Student: The target is a DUF1795 domain-containing protein from Pseudothioclava arenosa, possibly just one domain of it.

Its sequence is: MPETGAPIPVQTQARIAGGEIVIAAPRGFCVDPKTLRDAPGASFVLFGHCPAMARDPAQPRPSAPVLLSVTLGPEDNLSDSARIKTIAAFFETDIGRATLARSGRTEDVDLIEARSGQGRLLLKIRDRSAPASVAEAQVFWRMITVIEGRIASLSVMPLAENQVSDARQRELLVEFISQIRAVN

The starting minibinder, 69 residues long, is: MKKSKSEFTKKEIKKAKKEIKKNYKDKKKKVKKLIKAYKKEISKKGSKKGDKPSDKILILRIIYIIMFF

The two are predicted to dock like this:
């Protein structure tokens, strides 16, 4: 056990999918080991802020006050970027919108924007069912894409409402996927 | 066993574990409900025209991946 006040070891990458996939994030974001899940049907990685997680203010600071996460599905022949149109159409349905809410209820979610292109689907979501928390705003952005033959869902979750512009959130999602692809 | 400091800490831990178990149970139920609703929707003859079988599997996968987050 480290002495009182010692920095806590942190990781900037997570190896999931039985070691086949490495998940990385932009500078200043560190893996939260407590929420890490690696299961056959889906894997999940949450990134928090390195200074807080390491108890070390000398750690790199993130460029924005957000959390980042990725969910990665199983590898199969159905995980194809050409199917982004089918996925986008699904999210325009009542059941599709309900899927985007933590409650699973259509009335708790607004799909404010959807943009597709280059094998990526970007969604701006208001989820009214999220628990009240300083760490989570109701409005956030999500990217659906394919990583190494697996469907991936990446999220940028502002710590508070209106602290991070839409453009900045989309830039972070692009940076996030770029970091992941660079290490695979 | 009655320890004033331990009782307070144990009470907080017990509450957190109870809420975690409740959230997991609720999430599994919500996923099953949405999958059932989707299957019902696609079985309507008017809504299935032109659909590929692989699209159904893809959408079920999406529901699972997104909701189980």
């Amino acid at each position: 056990m480290p002495e009182t006040g010692a920095p806590i070891p942190v990781q900037t990458q997570a190896r999931i999918a039985g070691g086949e996939i490495v998940i990385a994030a932009p500078r200043g974001f560190c893996v939260d080991p407590k929420t890490l899940r690696d299961a056959p049907g889906a894997s999940f990685v949450l990134f928090g802020h390195c200074p807080a997680m390491a108890r070390d203010p000398a750690q790199p600071r993130p460029s924005a006050p957000v959390l980042l996460s990725v969910t990665l599905g199983p590898e199969d022949n159905l995980s194809d970027s050409a199917r982004i149109k089918t996925i986008a159409a699904f999210f325009e349905t009542d059941i599709g919108r309900a899927t985007l809410a933590r409650s699973g209820r259509t009335e708790d979610v607004d799909l404010i924007e959807a943009r597709s292109g280059q094998g990526r689907l970007l969604l701006k979501i208001r989820d009214r069912s999220a628990p009240a928390s300083v760490a989570e705003a109701q409005v956030f952005w999500r990217m659906i894409t394919v990583i190494e033959g697996r469907i991936a869902s990446l999220s940028v979750m502002p710590l508070a409402e209106n602290q991070v512009s839409d453009a900045r959130q989309r830039e972070l999602l692009v940076e996030f996927i770029s970091q992941i692809r660079a290490v695979n | 066993m009655k320890k004033s400091k331990s009782e307070f800490t144990k009470k907080e831990i017990k509450k957190a574990k109870k809420e975690i178990k409740k959230n997991y149970k609720d999430k599994k139920k919500k996923v099953k409900k949405l999958i059932k609703a989707y299957k019902k929707e696609i079985s309507k003859k008017g809504s299935k025209k032109g659909d590929k079988p692989s699209d159904k599997i893809l959408i079920l996968r999406i529901i699972y991946i997104i909701m189980f987050f």

What is the site like?

Tutor: It has a hydrophobic patch around target Ile87, Phe90, Phe91 and Ile151, with Asp76 and Arg102 toward the edges. The binder's second helix covers the patch, and its first helix adds contacts alongside. Every structure here is predicted, and every binding outcome is computed from those structures rather than measured. Each round is compared with the best design so far, the baseline.

Student: Round one swaps binder Glu41 to Asn, Ile59 to Gln and Arg61 to Gln. What happens?

Tutor: Predicted affinity falls. Originally, Glu41 touches target Ile95, Ile59 rests against Phe90, and Arg61 forms a salt bridge with Asp76. The variant cannot be placed reliably. A polar amide may suit Phe90 poorly, but no swap is isolated.

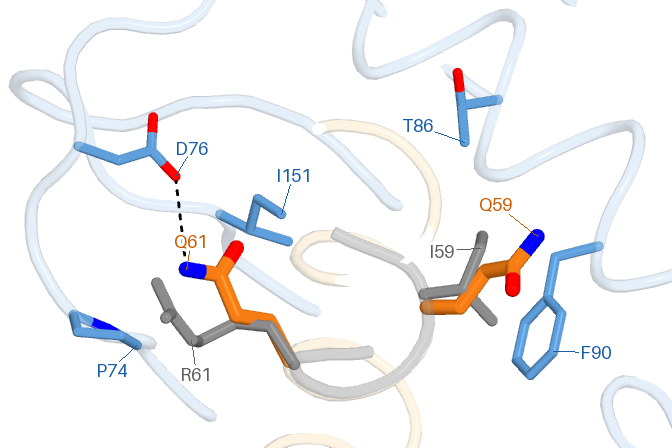
Binder Arg61 to Gln and Ile59 to Gln near target Asp76 and Phe90, with old side chains gray, new ones orange and target residues blue. Each close-up shows one of several predicted models, with close polar atoms joined by dashes; the text follows the consensus of the predictions, so the two can differ.

Student: What about Lys30 to Glu, Ala37 to Asp and Phe69 to Met?

Tutor: They are predicted to impair binding. In the baseline, Lys30 hydrogen-bonds to target Arg102's backbone, Ala37 grazes Ile95, and terminal Phe69 meets Phe44 and Met157. The new arrangement is uncertain, though glutamate cannot donate lysine's hydrogen bond.

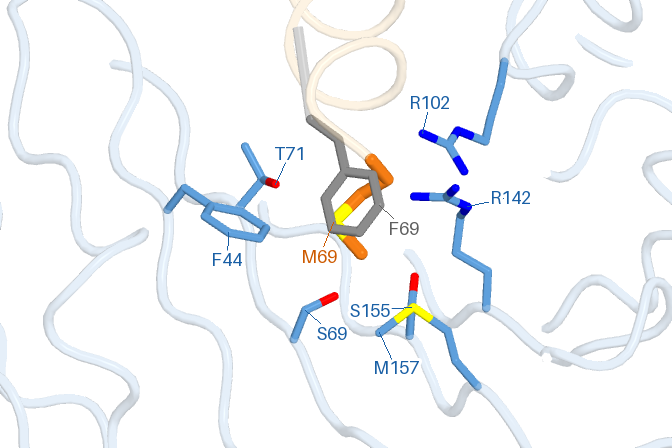
Binder Phe69 to Met near target Phe44 and Met157.

Student: And Leu34 to Trp with Tyr38 to Ile?

Tutor: The pair is predicted to be deleterious. On the first helix, Leu34 lies against target Ala98 and Thr99, and Tyr38 against Phe90. No dependable pose emerges, so a mismatch in side-chain size is only a guess.

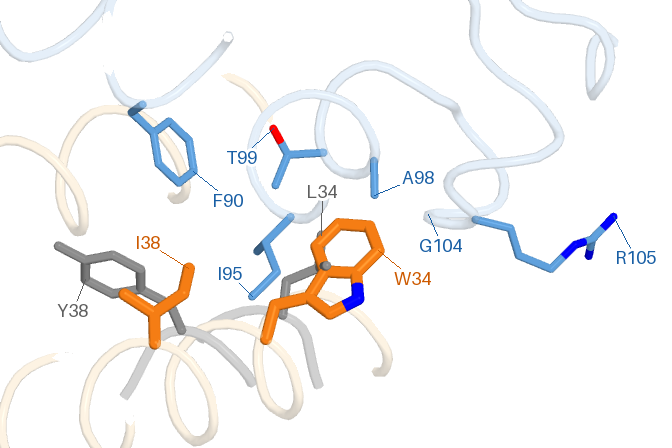
Binder Leu34 to Trp and Tyr38 to Ile near target Phe90, Ala98 and Thr99.

Student: How do Glu12 to Gln and Ile13 to Gln fare?

Tutor: Predicted affinity rises sharply, and this becomes the baseline. Neither first-helix position had a steady contact. Now Gln13 meets target Gly48, His49 and Leu67 and hydrogen-bonds to His49's backbone, which isoleucine's side chain cannot do. Gln12 brushes target Leu159, and binder Ile20 gains contact with Phe44. The new bond plausibly anchors the helix, although either swap could contribute.

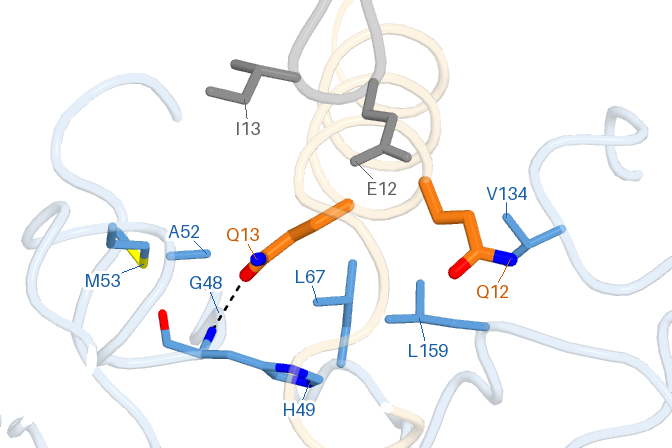
Binder Ile13 to Gln and Glu12 to Gln near target His49, Leu67 and Leu159, with the old binder laid onto the new pose.

Student: Round five tries Lys17 to Arg, Lys30 to Gln and Ile59 to Val.

Tutor: These are predicted to destabilize the complex. Arg17 keeps the salt bridge to target Asp32 but trades Leu46 for Lys34 and Thr35. Gln30 keeps the bond to target Arg102 but loses Ser103, and the smaller Val59 still reaches Phe90. Reduced hydrophobic packing may be the cost.

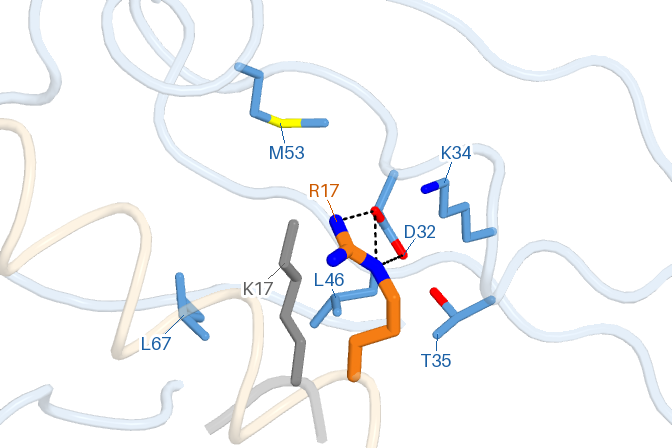
Binder Lys17 to Arg near target Asp32, Thr35 and Leu46.

Student: What follows from Tyr24 to Trp, Leu34 to Lys and Ile65 to Phe?

Tutor: Predicted affinity falls steeply, leaving no trustworthy pose. Beforehand, Tyr24 skims target Arg37, Leu34 meets Ala98 and Thr99, and second-helix Ile65 fits against Thr71, Gly73 and Ile151. A ring might crowd that spot, or lysine might spoil leucine's packing.

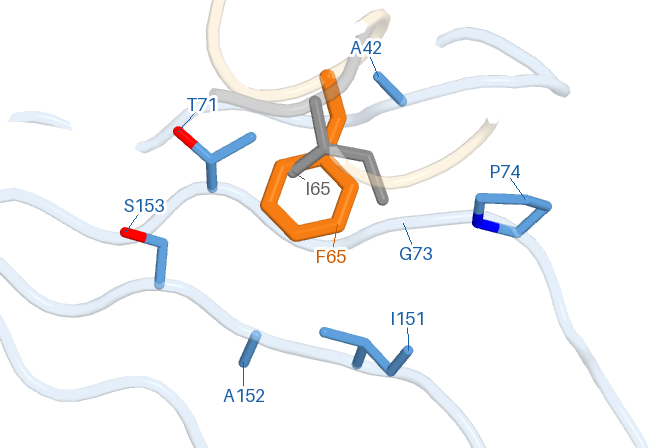
Binder Ile65 to Phe near target Thr71, Gly73 and Ile151.

Student: And Phe69 to Tyr alone?

Tutor: It is predicted to be neutral, so the baseline stays. Either ring lies against target Phe44, and the hydroxyl apparently adds little.

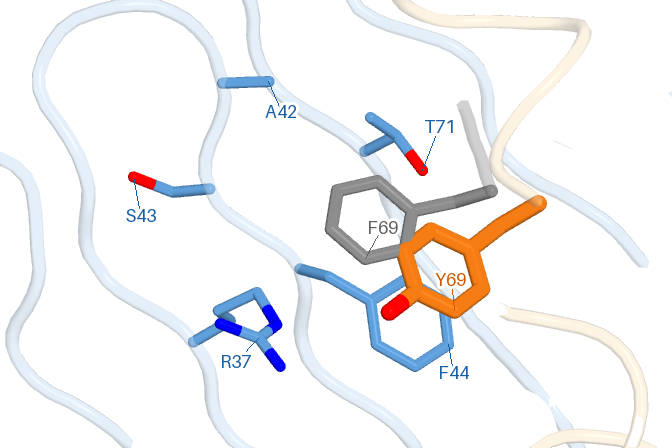
Binder Phe69 to Tyr near target Phe44.

Student: What about Ile20 to Arg with Tyr38 to Val?

Tutor: They are predicted to impair binding severely. First-helix Ile20 sits among target Phe44, Leu46 and Met157, while Tyr38 covers Phe90 and Ile95. The variant's placement is unresolved, but burying a charge and shortening an aromatic side chain could both hurt.

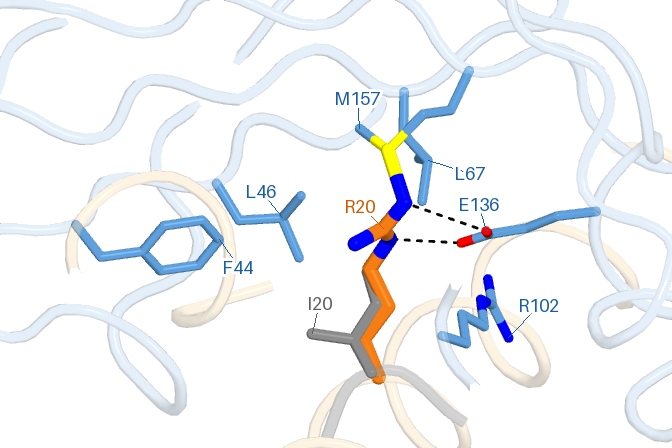
Binder Ile20 to Arg near target Phe44, Leu46 and Met157.

Student: Round nine takes Phe69 to Met by itself.

Tutor: Predicted affinity holds about steady, and the swap is not kept. Methionine exchanges the ring's packing against target Phe44 for light touches there and nearby, including Arg142 and Met157. This tolerance suggests that round two's loss comes from its other swaps, though the baseline differs.

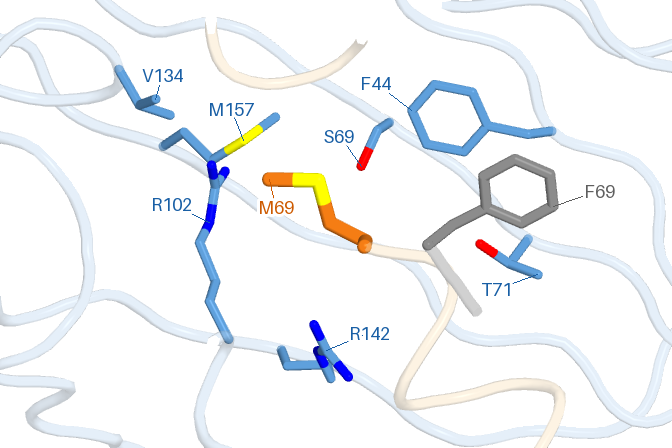
Binder Phe69 to Met near target Phe44, Arg142 and Met157.

Student: How about Ala37 to Tyr, Tyr38 to Trp and Ile65 to Gln?

Tutor: That set is predicted to be strongly deleterious, and its contacts cannot be read with confidence. Larger rings might crowd target Phe90 and Ile95, while glutamine puts a polar group where Ile65 meets target Ile151.

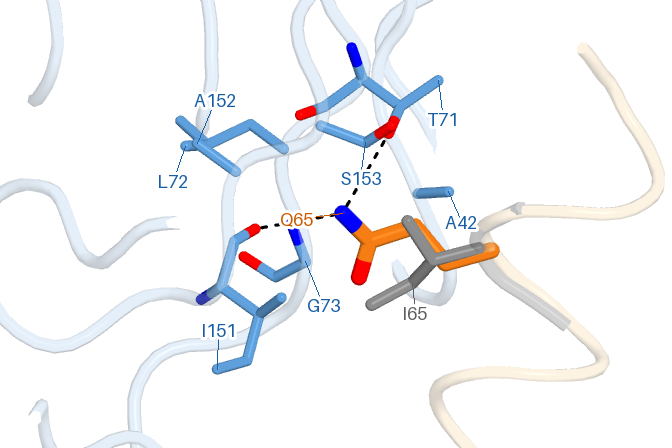
Binder Ile65 to Gln near target Thr71 and Ile151.

Student: And Ala16 to Thr, Asn23 to Glu and Ile63 to Tyr?

Tutor: They are predicted to destabilize the complex greatly. In the baseline, Ala16 grazes target Leu67 and Leu159, Asn23 meets Arg102, and second-helix Ile63 touches Phe90. Extra bulk at 16 or 63 may not fit, but without a reliable pose the cause stays open.

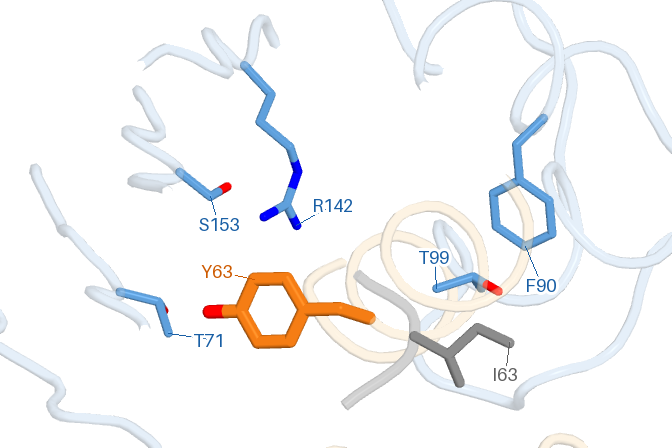
Binder Ile63 to Tyr near target Phe90 and Thr99, with the variant laid onto the earlier pose.

Student: Round twelve brings Ser6 to Gly, Gln13 to Leu and Tyr38 to Phe.

Tutor: Here predicted affinity falls. Leu13 loses the bond to target His49's backbone and touches Met53 instead. Phe38 keeps target Ile95 but loses Phe90, and loop position 6 makes only faint contacts either way. This fits an anchoring role for Gln13 without proving it.

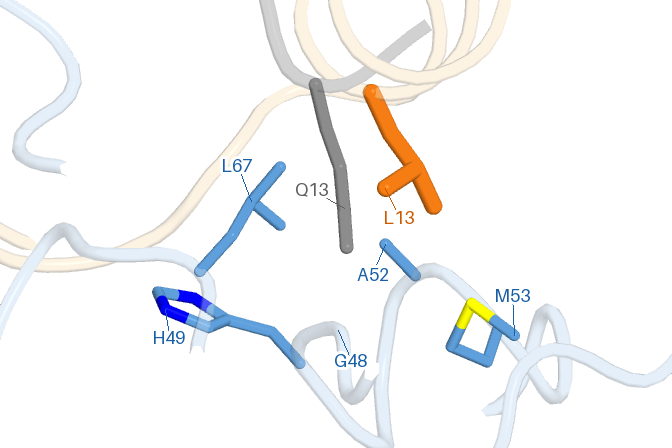
Binder Gln13 to Leu near target His49 and Met53.

Student: What do Phe8 to Tyr and Lys21 to Arg do?

Tutor: Together they are predicted to be neutral, and neither is retained. In the opening loop, Tyr8 gives up phenylalanine's packing with target His49, Pro65, Leu159 and Ala160 for a hydrogen bond to Glu161. Arg21 keeps target Thr35 but loses Lys34. Gains and losses may cancel.

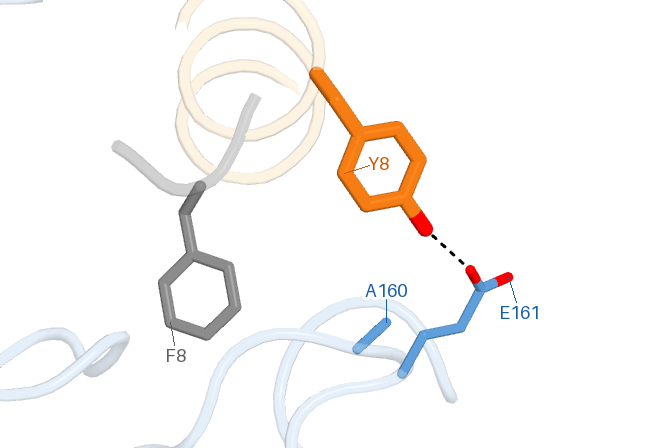
Binder Phe8 to Tyr near target Ala160 and Glu161, with the old binder laid onto the new pose.

Student: And Phe8 to Leu?

Tutor: This swap is predicted to improve binding and joins the baseline. Leu8 keeps target His49, Pro65 and Leu159, trades Ala160 for Val66 and Leu67, and makes a backbone hydrogen bond to His49. The smaller hydrophobic side chain probably lets the loop settle closer.

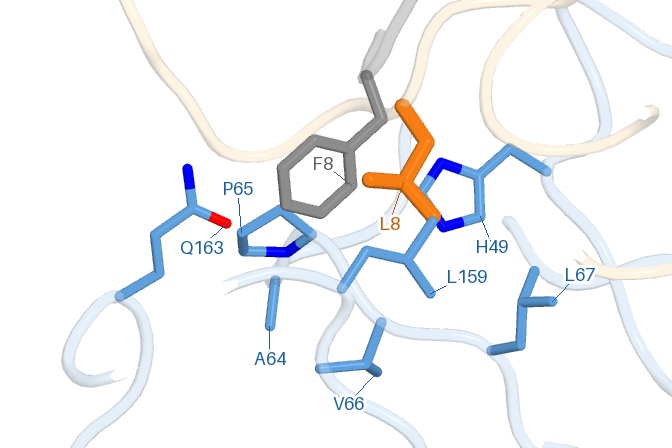
Binder Phe8 to Leu near target His49, Val66 and Leu67.

Student: What about Lys5 to Pro and Glu41 to Lys?

Tutor: Predicted affinity is essentially unchanged, so the baseline stands. Position 5 still skims target Pro65, and position 41 still touches Ile95. That contact seems indifferent to the sign of the charge.

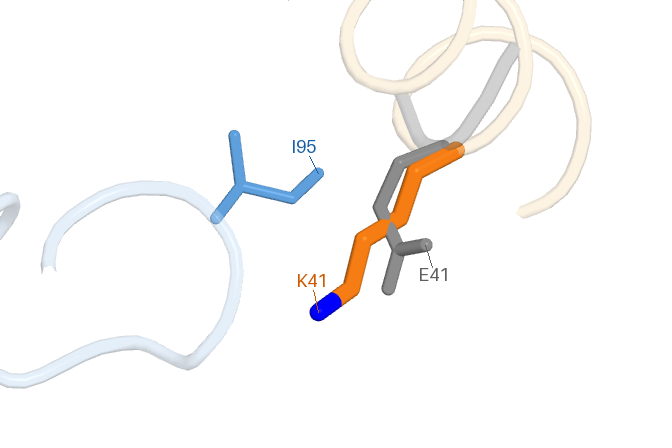
Binder Glu41 to Lys near target Ile95.

Student: How do Ser6 to Gly, Arg61 to Asn and Phe68 to Tyr fare?

Tutor: They are predicted to be neutral and are not carried forward. Gly6 loses a hydrogen bond that serine now makes to target Pro62's backbone, and Asn61 keeps Pro74 but loses the Asp76 salt bridge. In the binder's tail, Tyr68 gains contact with target Phe44, perhaps compensating.

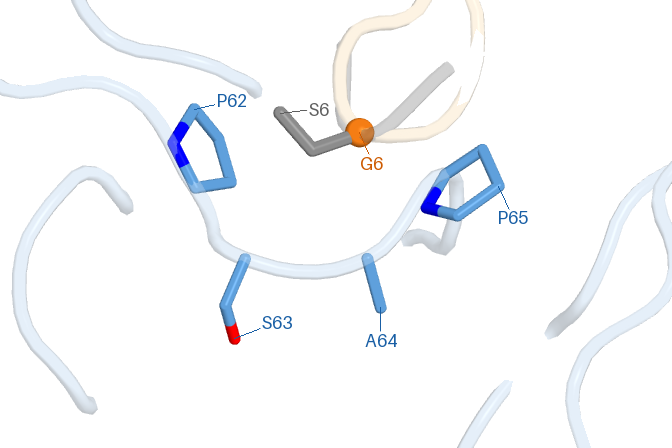
Binder Ser6 to Gly near target Pro62 and Ser63.

Student: And Lys21 to Glu, Arg61 to Asn and Ile66 to Leu?

Tutor: The combination is predicted to be beneficial and becomes the baseline. Where Lys21 sat beside target Lys34, Glu21 forms a salt bridge with Arg37, so an acid plausibly suits this basic edge. Asn61 replaces the salt bridge to target Asp76 with a hydrogen bond, and Leu66 keeps Phe91, Thr99 and Arg142. Elsewhere, binder Ala16 settles against target Leu67 and Met157, while binder Lys30 loses its bond to Arg102. No single swap can take the credit.

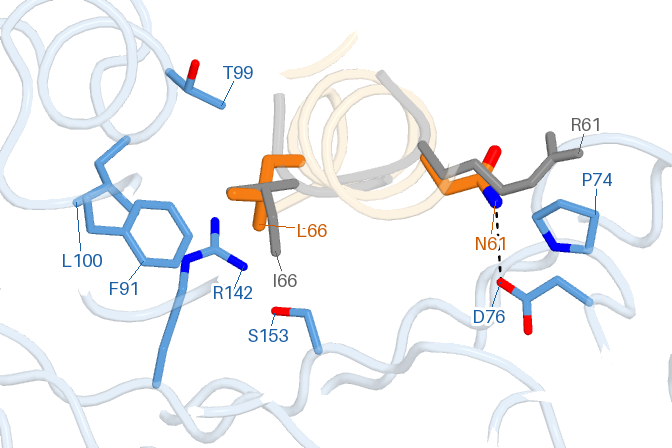
Binder Ile66 to Leu and Arg61 to Asn near target Asp76, Phe91 and Thr99.

Student: Which design comes out best overall?

Tutor: The one carrying Phe8 to Leu, Glu12 to Gln, Ile13 to Gln, Lys21 to Glu, Arg61 to Asn and Ile66 to Leu. Its predicted binding is far better than the start's, and its interface is modelled with confidence.

Its sequence is: MKKSKSELTKKQQKKAKKEIEKNYKDKKKKVKKLIKAYKKEISKKGSKKGDKPSDKILILNIIYILMFF

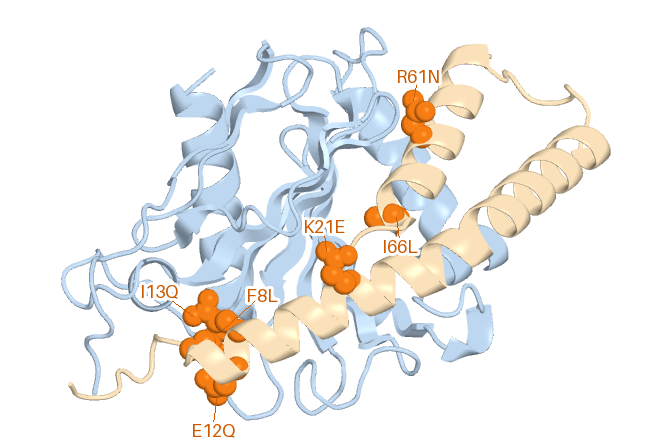
The final complex, with the target pale blue, the binder pale orange and side chains that differ from the start as orange spheres.

Student: So what does this target want from a binder?

Tutor: The predictions favor aliphatic side chains at binder positions 58, 59, 62, 63, 65 and 66 over the hydrophobic patch, with Leu34 and Tyr38 alongside. They also favor an interface extended along the first helix and opening loop: leucine at 8 and glutamine at 13 against target His49, small Ala16 by Leu67, and hydrophobic Ile20 by Phe44. At the edges, the best design pairs binder Lys17 with target Asp32, Glu21 with Arg37, and Asn61 with Asp76. Binder positions 5, 41 and 69 tolerate some change.

The predictions disfavor designs that put charged, polar or bulky aromatic groups at the aliphatic contacts, or that replace Tyr38. Those warnings come from combined swaps, so each is tentative for any one position.